# Side-chain replacements in a minibinder against an integron gene cassette protein

The target was an integron gene cassette protein from Pseudomonadota.

Target sequence: MPITPDQNQILAFAVYELRLLLAGHLGSNSQGDPSVRTAAHLAYALHNQALAVLEGKSFDPVQAVEAIAGVDKRFGENFLQQLSEAVNRAV

Starting binder sequence: SKKEKKIKKEAKEAAKIVQRIINLMKDIEKNPEKYTSFFFIVGLALVLLLVKAIQRVIKDLKIKDFKEVYKLLKKLEKIIEKIRDKLKKLN

Predicted structure:
Amino acid sequence: MPITPDQNQILAFAVYELRLLLAGHLGSNSQGDPSVRTAAHLAYALHNQALAVLEGKSFDPVQAVEAIAGVDKRFGENFLQQLSEAVNRAV
Amino acid sequence: SKKEKKIKKEAKEAAKIVQRIINLMKDIEKNPEKYTSFFFIVGLALVLLLVKAIQRVIKDLKIKDFKEVYKLLKKLEKIIEKIRDKLKKLN
């Protein structure tokens, strides 16, 4: 991860680290649990955008929204609504 | 036992991950005017989604050794919410 830090790279690193926590440390103790599967798919959906940003590419919100929508549909979640609410509270 | 040592090691590594992210977020909180872009706000909301999903995993799995990790994730959530509140006032 030798990319010069900037605003988006800090957050991408946080997403990368949280996925490592989930997959590398929690997942080994919880094979098959629905909450683990849901969180793992959310983390994976965000990981691809995080890697792209860390490699110097632009954050693509359309791809992020599409990936999260897939997780919502697959697992019966409302992560997109939660994201919208969280963003609205900040603006 | 060997299994107990592994779980405690995994929890210690997970706690280190959350603490690193907490430290990053505290630096952001100290100078929020540097981080007012819309993409940063969206990225912060994405981190918050993943933090909450991992909290749910730890709660559902009821693994005692991850109790400290859960407390750190709650602290991280509160710091992220404080950053959002500050960014809203700046925008």
């Amino acid at each position: 991860m030798p990319i010069t830090p900037d605003q988006n790279q800090i957050l991408a690193f946080a997403v990368y680290e949280l996925r490592l926590l989930l997959a590398g440390h929690l997942g080994s103790n919880s094979q098959g649990d629905p909450s683990v599967r849901t969180a793992a798919h959310l983390a994976y959906a965000l990981h691809n955008q995080a890697l792209a940003v860390l490699e110097g590419k632009s954050f693509d919100p359309v791809q992020a929204v599409e990936a999260i929508a897939g997780v919502d549909k697959r697992f019966g979640e409302n992560f997109l609504q939660q994201l919208s609410e969280a963003v609205n509270r900040a603006v | 036992s060997k299994k107990e040592k592994k779980i405690k090691k995994e929890a210690k590594e997970a706690a280190k991950i959350v603490q690193r992210i907490i430290n990053l977020m505290k630096d952001i909180e100290k100078n929020p005017e540097k981080y007012t872009s819309f993409f940063f706000i969206v990225g912060l909301a994405l981190v918050l989604l993943l933090v909450k999903a991992i909290q749910r995993v730890i709660k559902d799995l009821k693994i005692k050794d991850f109790k400290e990790v859960y407390k750190l994730l709650k602290k991280l959530e509160k710091i992220i919410e404080k950053i959002r509140d500050k960014l809203k006032k700046l925008n």

All structures and outcomes described here were computed predictions, not laboratory measurements.

1. The first candidate made the replacements Leu50Phe + Val57His in the binder's second helix. Leu50 had touched target Leu18, Leu42 and Ala43, and Val57 had touched target Ser35 and Val36. Relative to the starting design, the pair was predicted to impair binding severely. No reliable pose emerged, so crowding by either larger side chain was only a possible explanation.

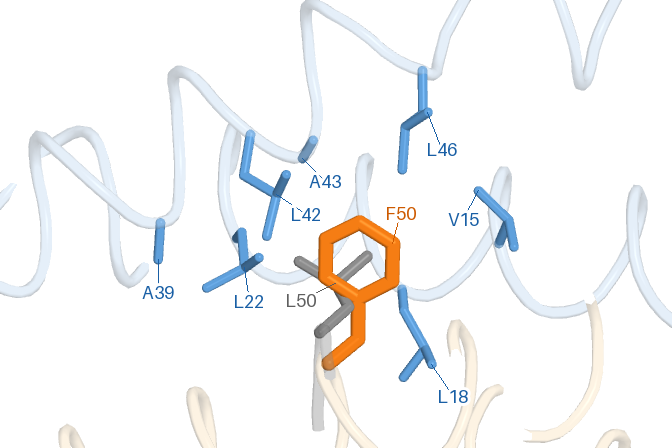
Leu50Phe near target Leu18, Leu42 and Ala43, with the old side chain gray, the new one orange and target residues blue. Here and below, any dashes link polar atoms that lie close in one sampled model; a bond that most other predictions lack is treated as absent in the text.

2. Leu49Phe + Leu50Glu, also made from the starting design, changed Leu50 along with its neighbor, which had rested on target Leu42, Phe79 and Gln82. Predicted binding was greatly impaired, and the complex could not be modelled with confidence. Burying a charge among nonpolar residues may have been costly, but the phenylalanine could also have contributed.

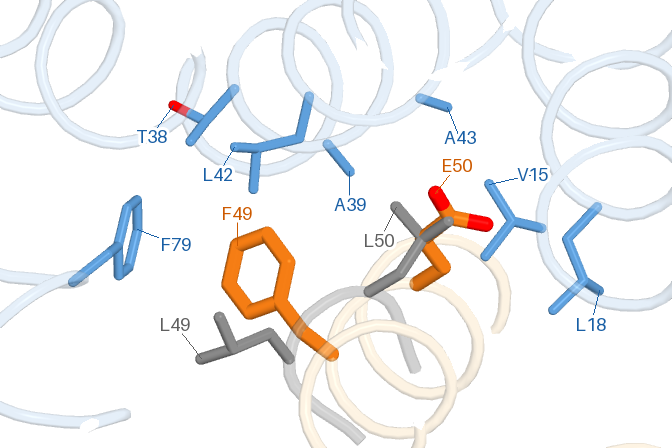
Leu49Phe + Leu50Glu with target Leu18, Leu42, Ala43 and Phe79.

3. In Glu10Asn + Leu46Ala, the original glutamate had hydrogen-bonded to target His25, while binder Leu46 had met target Leu46, Phe59 and Leu83. The candidate was predicted to improve binding and became the current lead. Asn10 kept the hydrogen bond, Ala46 touched only target Leu46, and binder Leu50 traded target Leu42 for target Leu46. A smaller side chain perhaps let the helix settle better, though this comparison did not separate the replacements.

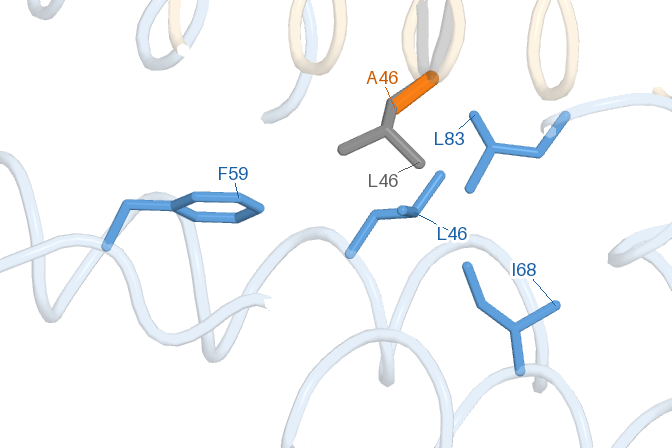
Binder Leu46Ala beside target Leu46, Phe59, Ile68 and Leu83.

4. Phe39Asp replaced a second-helix ring that lay against target Phe59 in the current lead. It was predicted to impair binding. Asp39 touched target Pro61 instead, and a short, charged side chain was probably a poor substitute for aromatic packing.

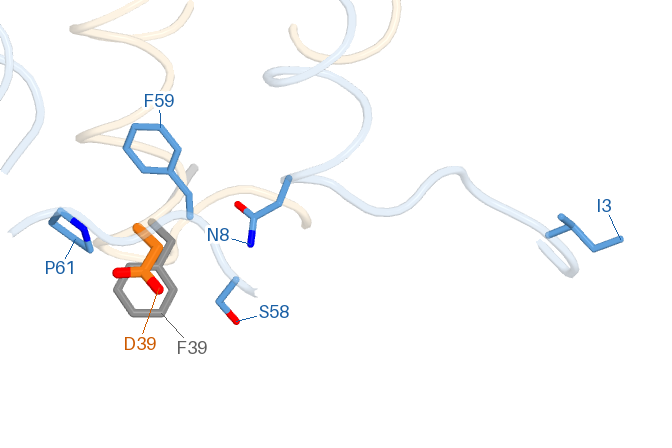
Phe39Asp near target Phe59 and Pro61.

5. Met25Gln + Lys88Glu altered the first and third helices. Met25 had grazed target Leu11 and Ala14, while Lys88 had touched target Ala90 and shared a backbone hydrogen bond with it. Modelled binding was strongly impaired. Gln25 had no lasting contact, and Glu88 moved to target Arg89, losing that bond. Either this loss or the added polarity at position 25 could have been responsible.

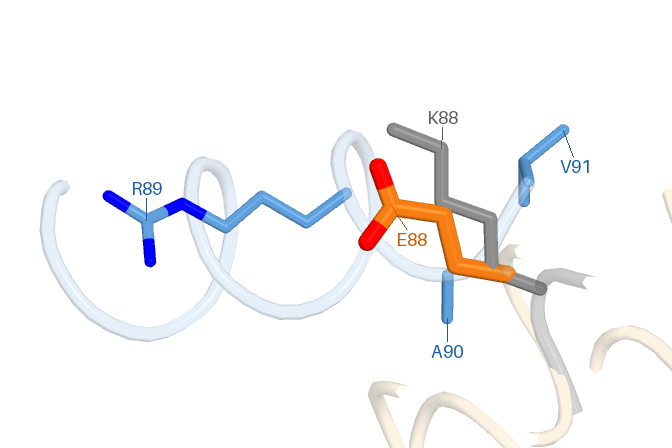
Lys88Glu alongside target Arg89, Ala90 and Val91.

6. Arg20Lys + Phe39Asp changed a first-helix arginine that formed a salt bridge with target Glu17, together with the ring on target Phe59. The combination was expected to impair binding. Lys20 retained the bridge and added target Phe13, while Asp39 met target Ile3 and Pro61. Since Phe39Asp alone had fared similarly, it probably accounted for the setback.

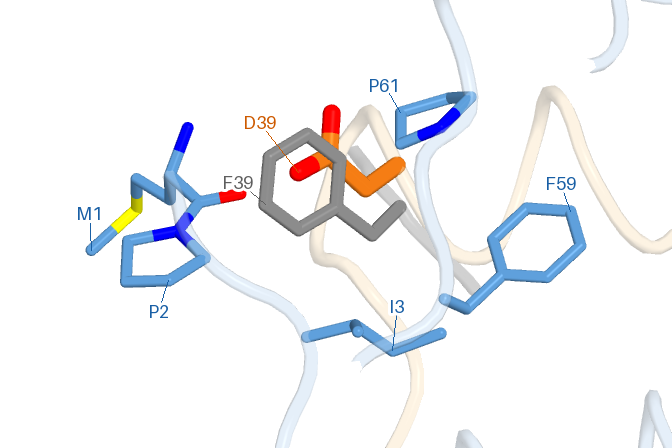
Phe39Asp with target Ile3, Phe59 and Pro61.

7. Ile28Ala shortened a first-helix side chain that only brushed target Ile10. The prediction was impaired binding. Ala28 made no persistent contact, and binder Phe39 and Leu50 lost target Phe59 and Leu46, respectively, although new contacts formed in the binder's nearby loop. The isoleucine may have helped position the helices.

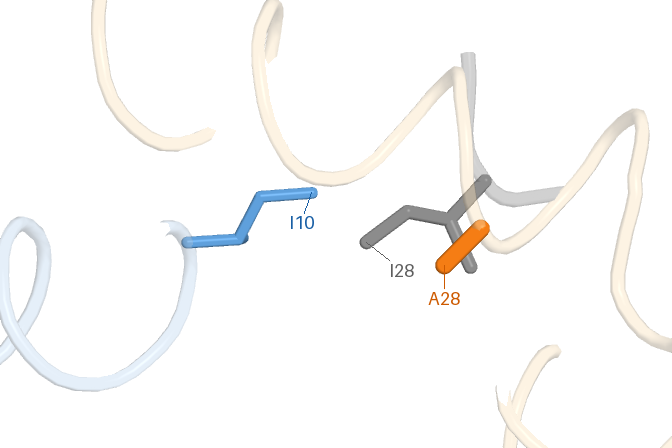
Ile28Ala next to target Ile10.

8. Glu81Lys reversed a third-helix charge that had no regular partner on the target. Predicted binding was essentially unchanged, and the current lead was retained. Lys81 also stayed clear of the target, which likely explained the indifference.

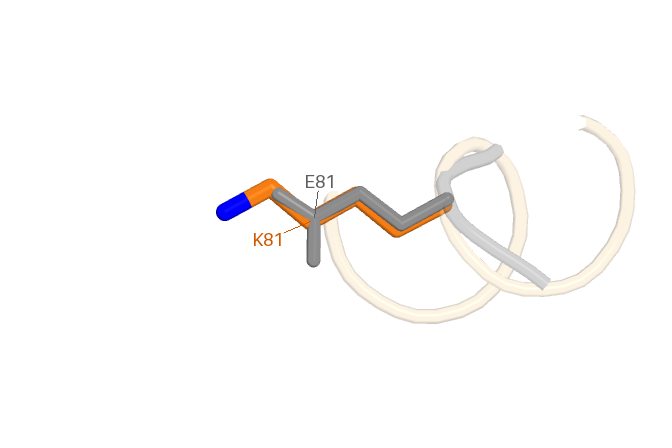
Glu81Lys, with no target residue close enough to be drawn.

9. Val18Tyr enlarged a first-helix residue in marginal contact with target Leu21. It was predicted to impair binding sharply. Tyr18 reached target Leu18 and Leu21, but binder Glu13, Ala14 and Ile17 lost target His25, Leu21 and Leu20, respectively. The ring seemed to win its own contacts by prying its neighbors away.

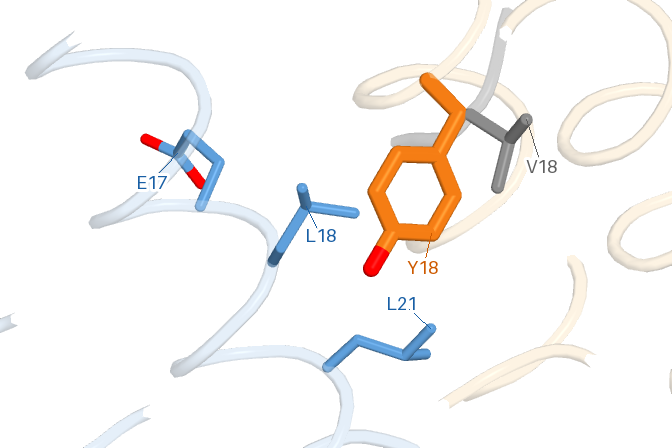
Val18Tyr facing target Glu17, Leu18 and Leu21.

10. In Val57Gln + Phe66Ile, the valine had contacted target Leu26, Ser35 and Val36, and the loop phenylalanine had covered target His25 and Leu26. Computed binding was heavily impaired. Gln57 touched target Val36 and Ala39, Ile66 had no stable partner, and binder Asn10 lost its hydrogen bond. Uncovering target Leu26 was a plausible cost shared by both replacements.

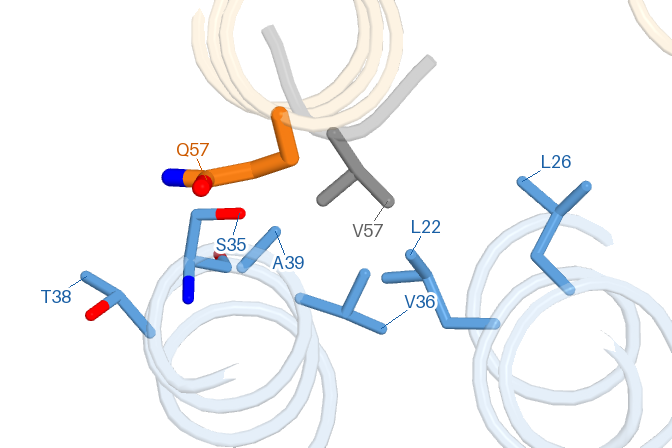
Val57Gln among target Leu26, Ser35, Val36 and Ala39.

11. Asn10Glu + Gly43Asn restored the original partner of target His25 and replaced a second-helix glycine that scarcely reached target Leu11. Together they were predicted to impair binding greatly. Glu10 kept the hydrogen bond, Asn43 met target Leu11 and Phe59, and binder Val57 lost target Leu26. A polar amide may have suited those nonpolar neighbors poorly, though the reversion could also have mattered.

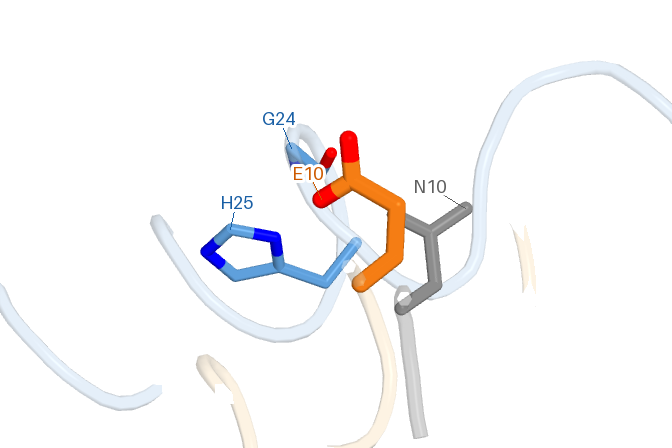
Asn10Glu beside target Gly24 and His25.

12. Glu13Ile + Val51Leu changed a first-helix glutamate resting on target His25 and a second-helix valine skimming target Leu18. A large impairment of binding was predicted. Both contacts persisted, but binder Val42 and Leu50 lost target Phe59 and Leu46, respectively. The second helix may have shifted, for reasons the local contacts did not reveal.

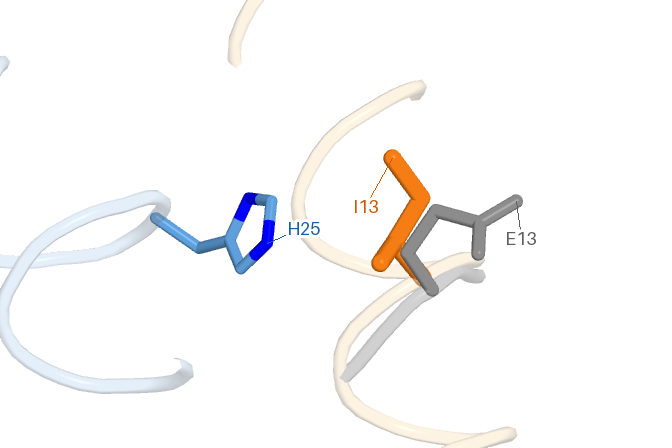
Glu13Ile next to target His25.

13. Ile21Phe replaced a first-helix residue nestled against target Ala14, Glu17 and Leu18. This was expected to impair binding severely. Phe21 gained target Phe13 but lost target Leu18, and binder Ile17 lost target Leu20. The flat ring apparently fitted less well than the compact, branched isoleucine.

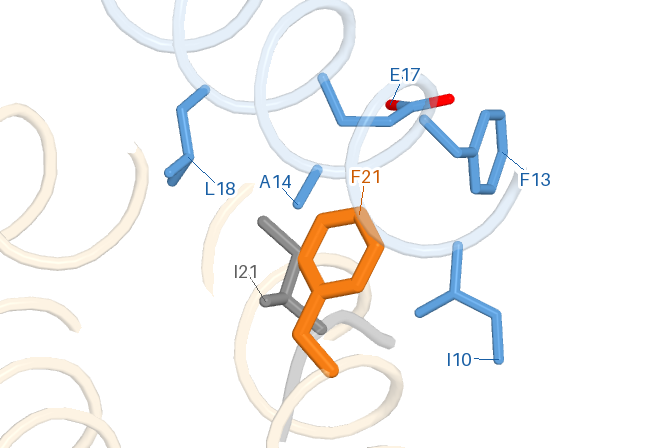
Ile21Phe with target Phe13, Ala14, Glu17 and Leu18.

14. Glu13Leu changed only the glutamate that leaned on target His25. It was predicted to impair binding. Leu13 still touched the histidine, while binder Leu50 lost target Leu46. A preference for a polar or acidic residue would fit both replacements tried here, although the contacts did not establish it.

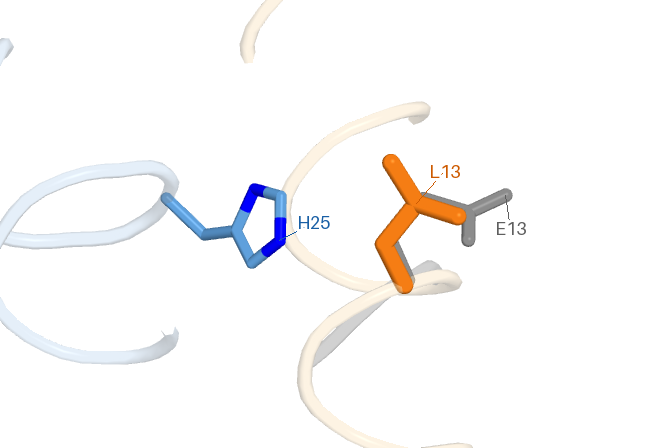
Glu13Leu beside target His25.

15. Gly43Phe introduced a ring where glycine had made only faint contact with target Leu11. It was predicted to improve binding greatly and joined Glu10Asn + Leu46Ala in the current lead. Phe43 contacted target Asn8, Leu11, Ala12, Val15 and Phe59, while binder Phe39 gave up target Phe59. The ring probably filled a mostly nonpolar hollow that glycine left empty and asparagine was too small and polar to satisfy.

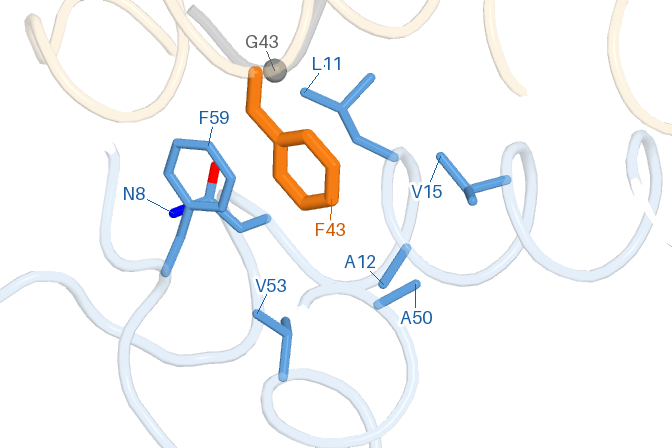
Gly43Phe among target Asn8, Leu11, Ala12, Val15 and Phe59.

16. Leu50His replaced a leucine that now touched target Leu18, Leu42, Ala43 and Leu46. Against the current lead, predicted binding was strongly impaired. His50 retained only target Leu18 and Ala43. Consistent with the earlier phenylalanine and glutamate candidates, this patch appeared to need both leucine's shape and its nonpolar character.

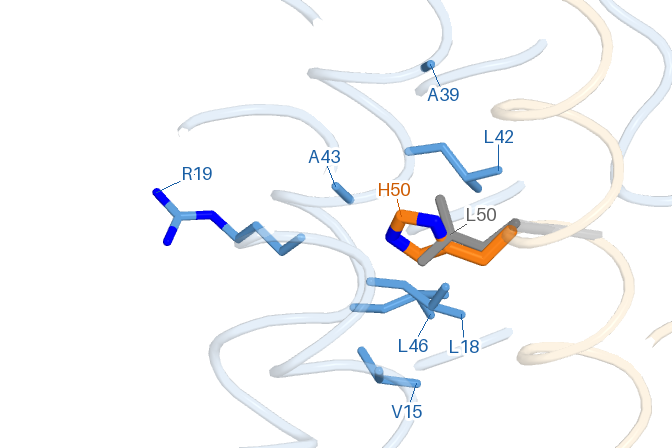
Leu50His with target Leu18, Leu42, Ala43 and Leu46.

17. Ile21Tyr exchanged the isoleucine lying against target Ala14, Glu17 and Leu18. The replacement was predicted to impair binding sharply. Tyr21 hydrogen-bonded to target Glu17 and the backbone of target Phe13 and Ala14, but lost target Leu18, while binder Ile17 lost target Leu20 and Leu21. As with phenylalanine, the ring likely disrupted packing, and the hydrogen bonds did not compensate.

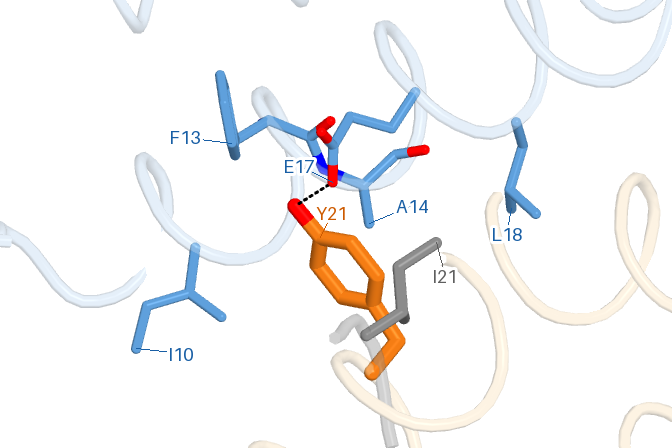
Ile21Tyr near target Phe13, Ala14, Glu17 and Leu18.

The best design overall was candidate 15, carrying Glu10Asn + Gly43Phe + Leu46Ala. Its interface was modelled with confidence, and its predicted binding was greatly improved over the start.

Final binder sequence: SKKEKKIKKNAKEAAKIVQRIINLMKDIEKNPEKYTSFFFIVFLAAVLLLVKAIQRVIKDLKIKDFKEVYKLLKKLEKIIEKIRDKLKKLN

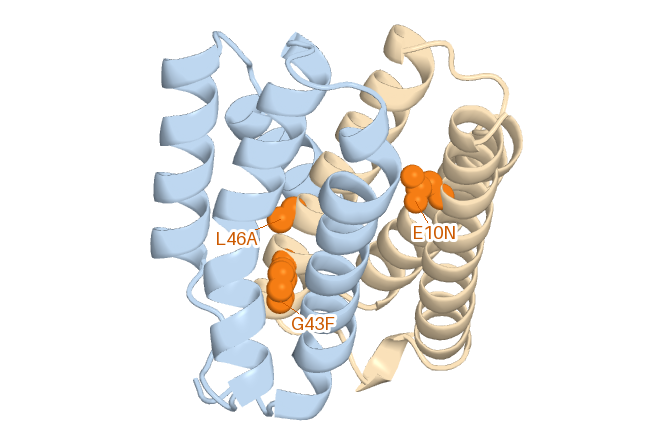
The final complex, with the target pale blue, the binder pale orange and the side chains from Glu10Asn + Gly43Phe + Leu46Ala as orange spheres.

The predictions favored a closely fitted nonpolar face on the binder's second helix. Its key features were a large aromatic residue at position 43, facing target Leu11, Val15 and Phe59, and leucine at 50, facing target Leu18, Leu42, Ala43 and Leu46. Phenylalanine was preferred to aspartate at binder position 39. Alanine at 46 and asparagine at 10 were supported only as a pair.

On the binder's first helix, the predictions favored branched aliphatic residues at 18, 21 and 28, and glutamate at 13. The best design also kept binder Val57 and Phe66 over target Leu26, along with salt bridges from binder Arg20 and Arg56 to target Glu17 and Glu77, respectively.

The predictions disfavored polar groups on the nonpolar face and rings at binder positions 18, 21 and 50. Added bulk appeared useful where it filled empty space, and costly where it displaced packing that already fitted.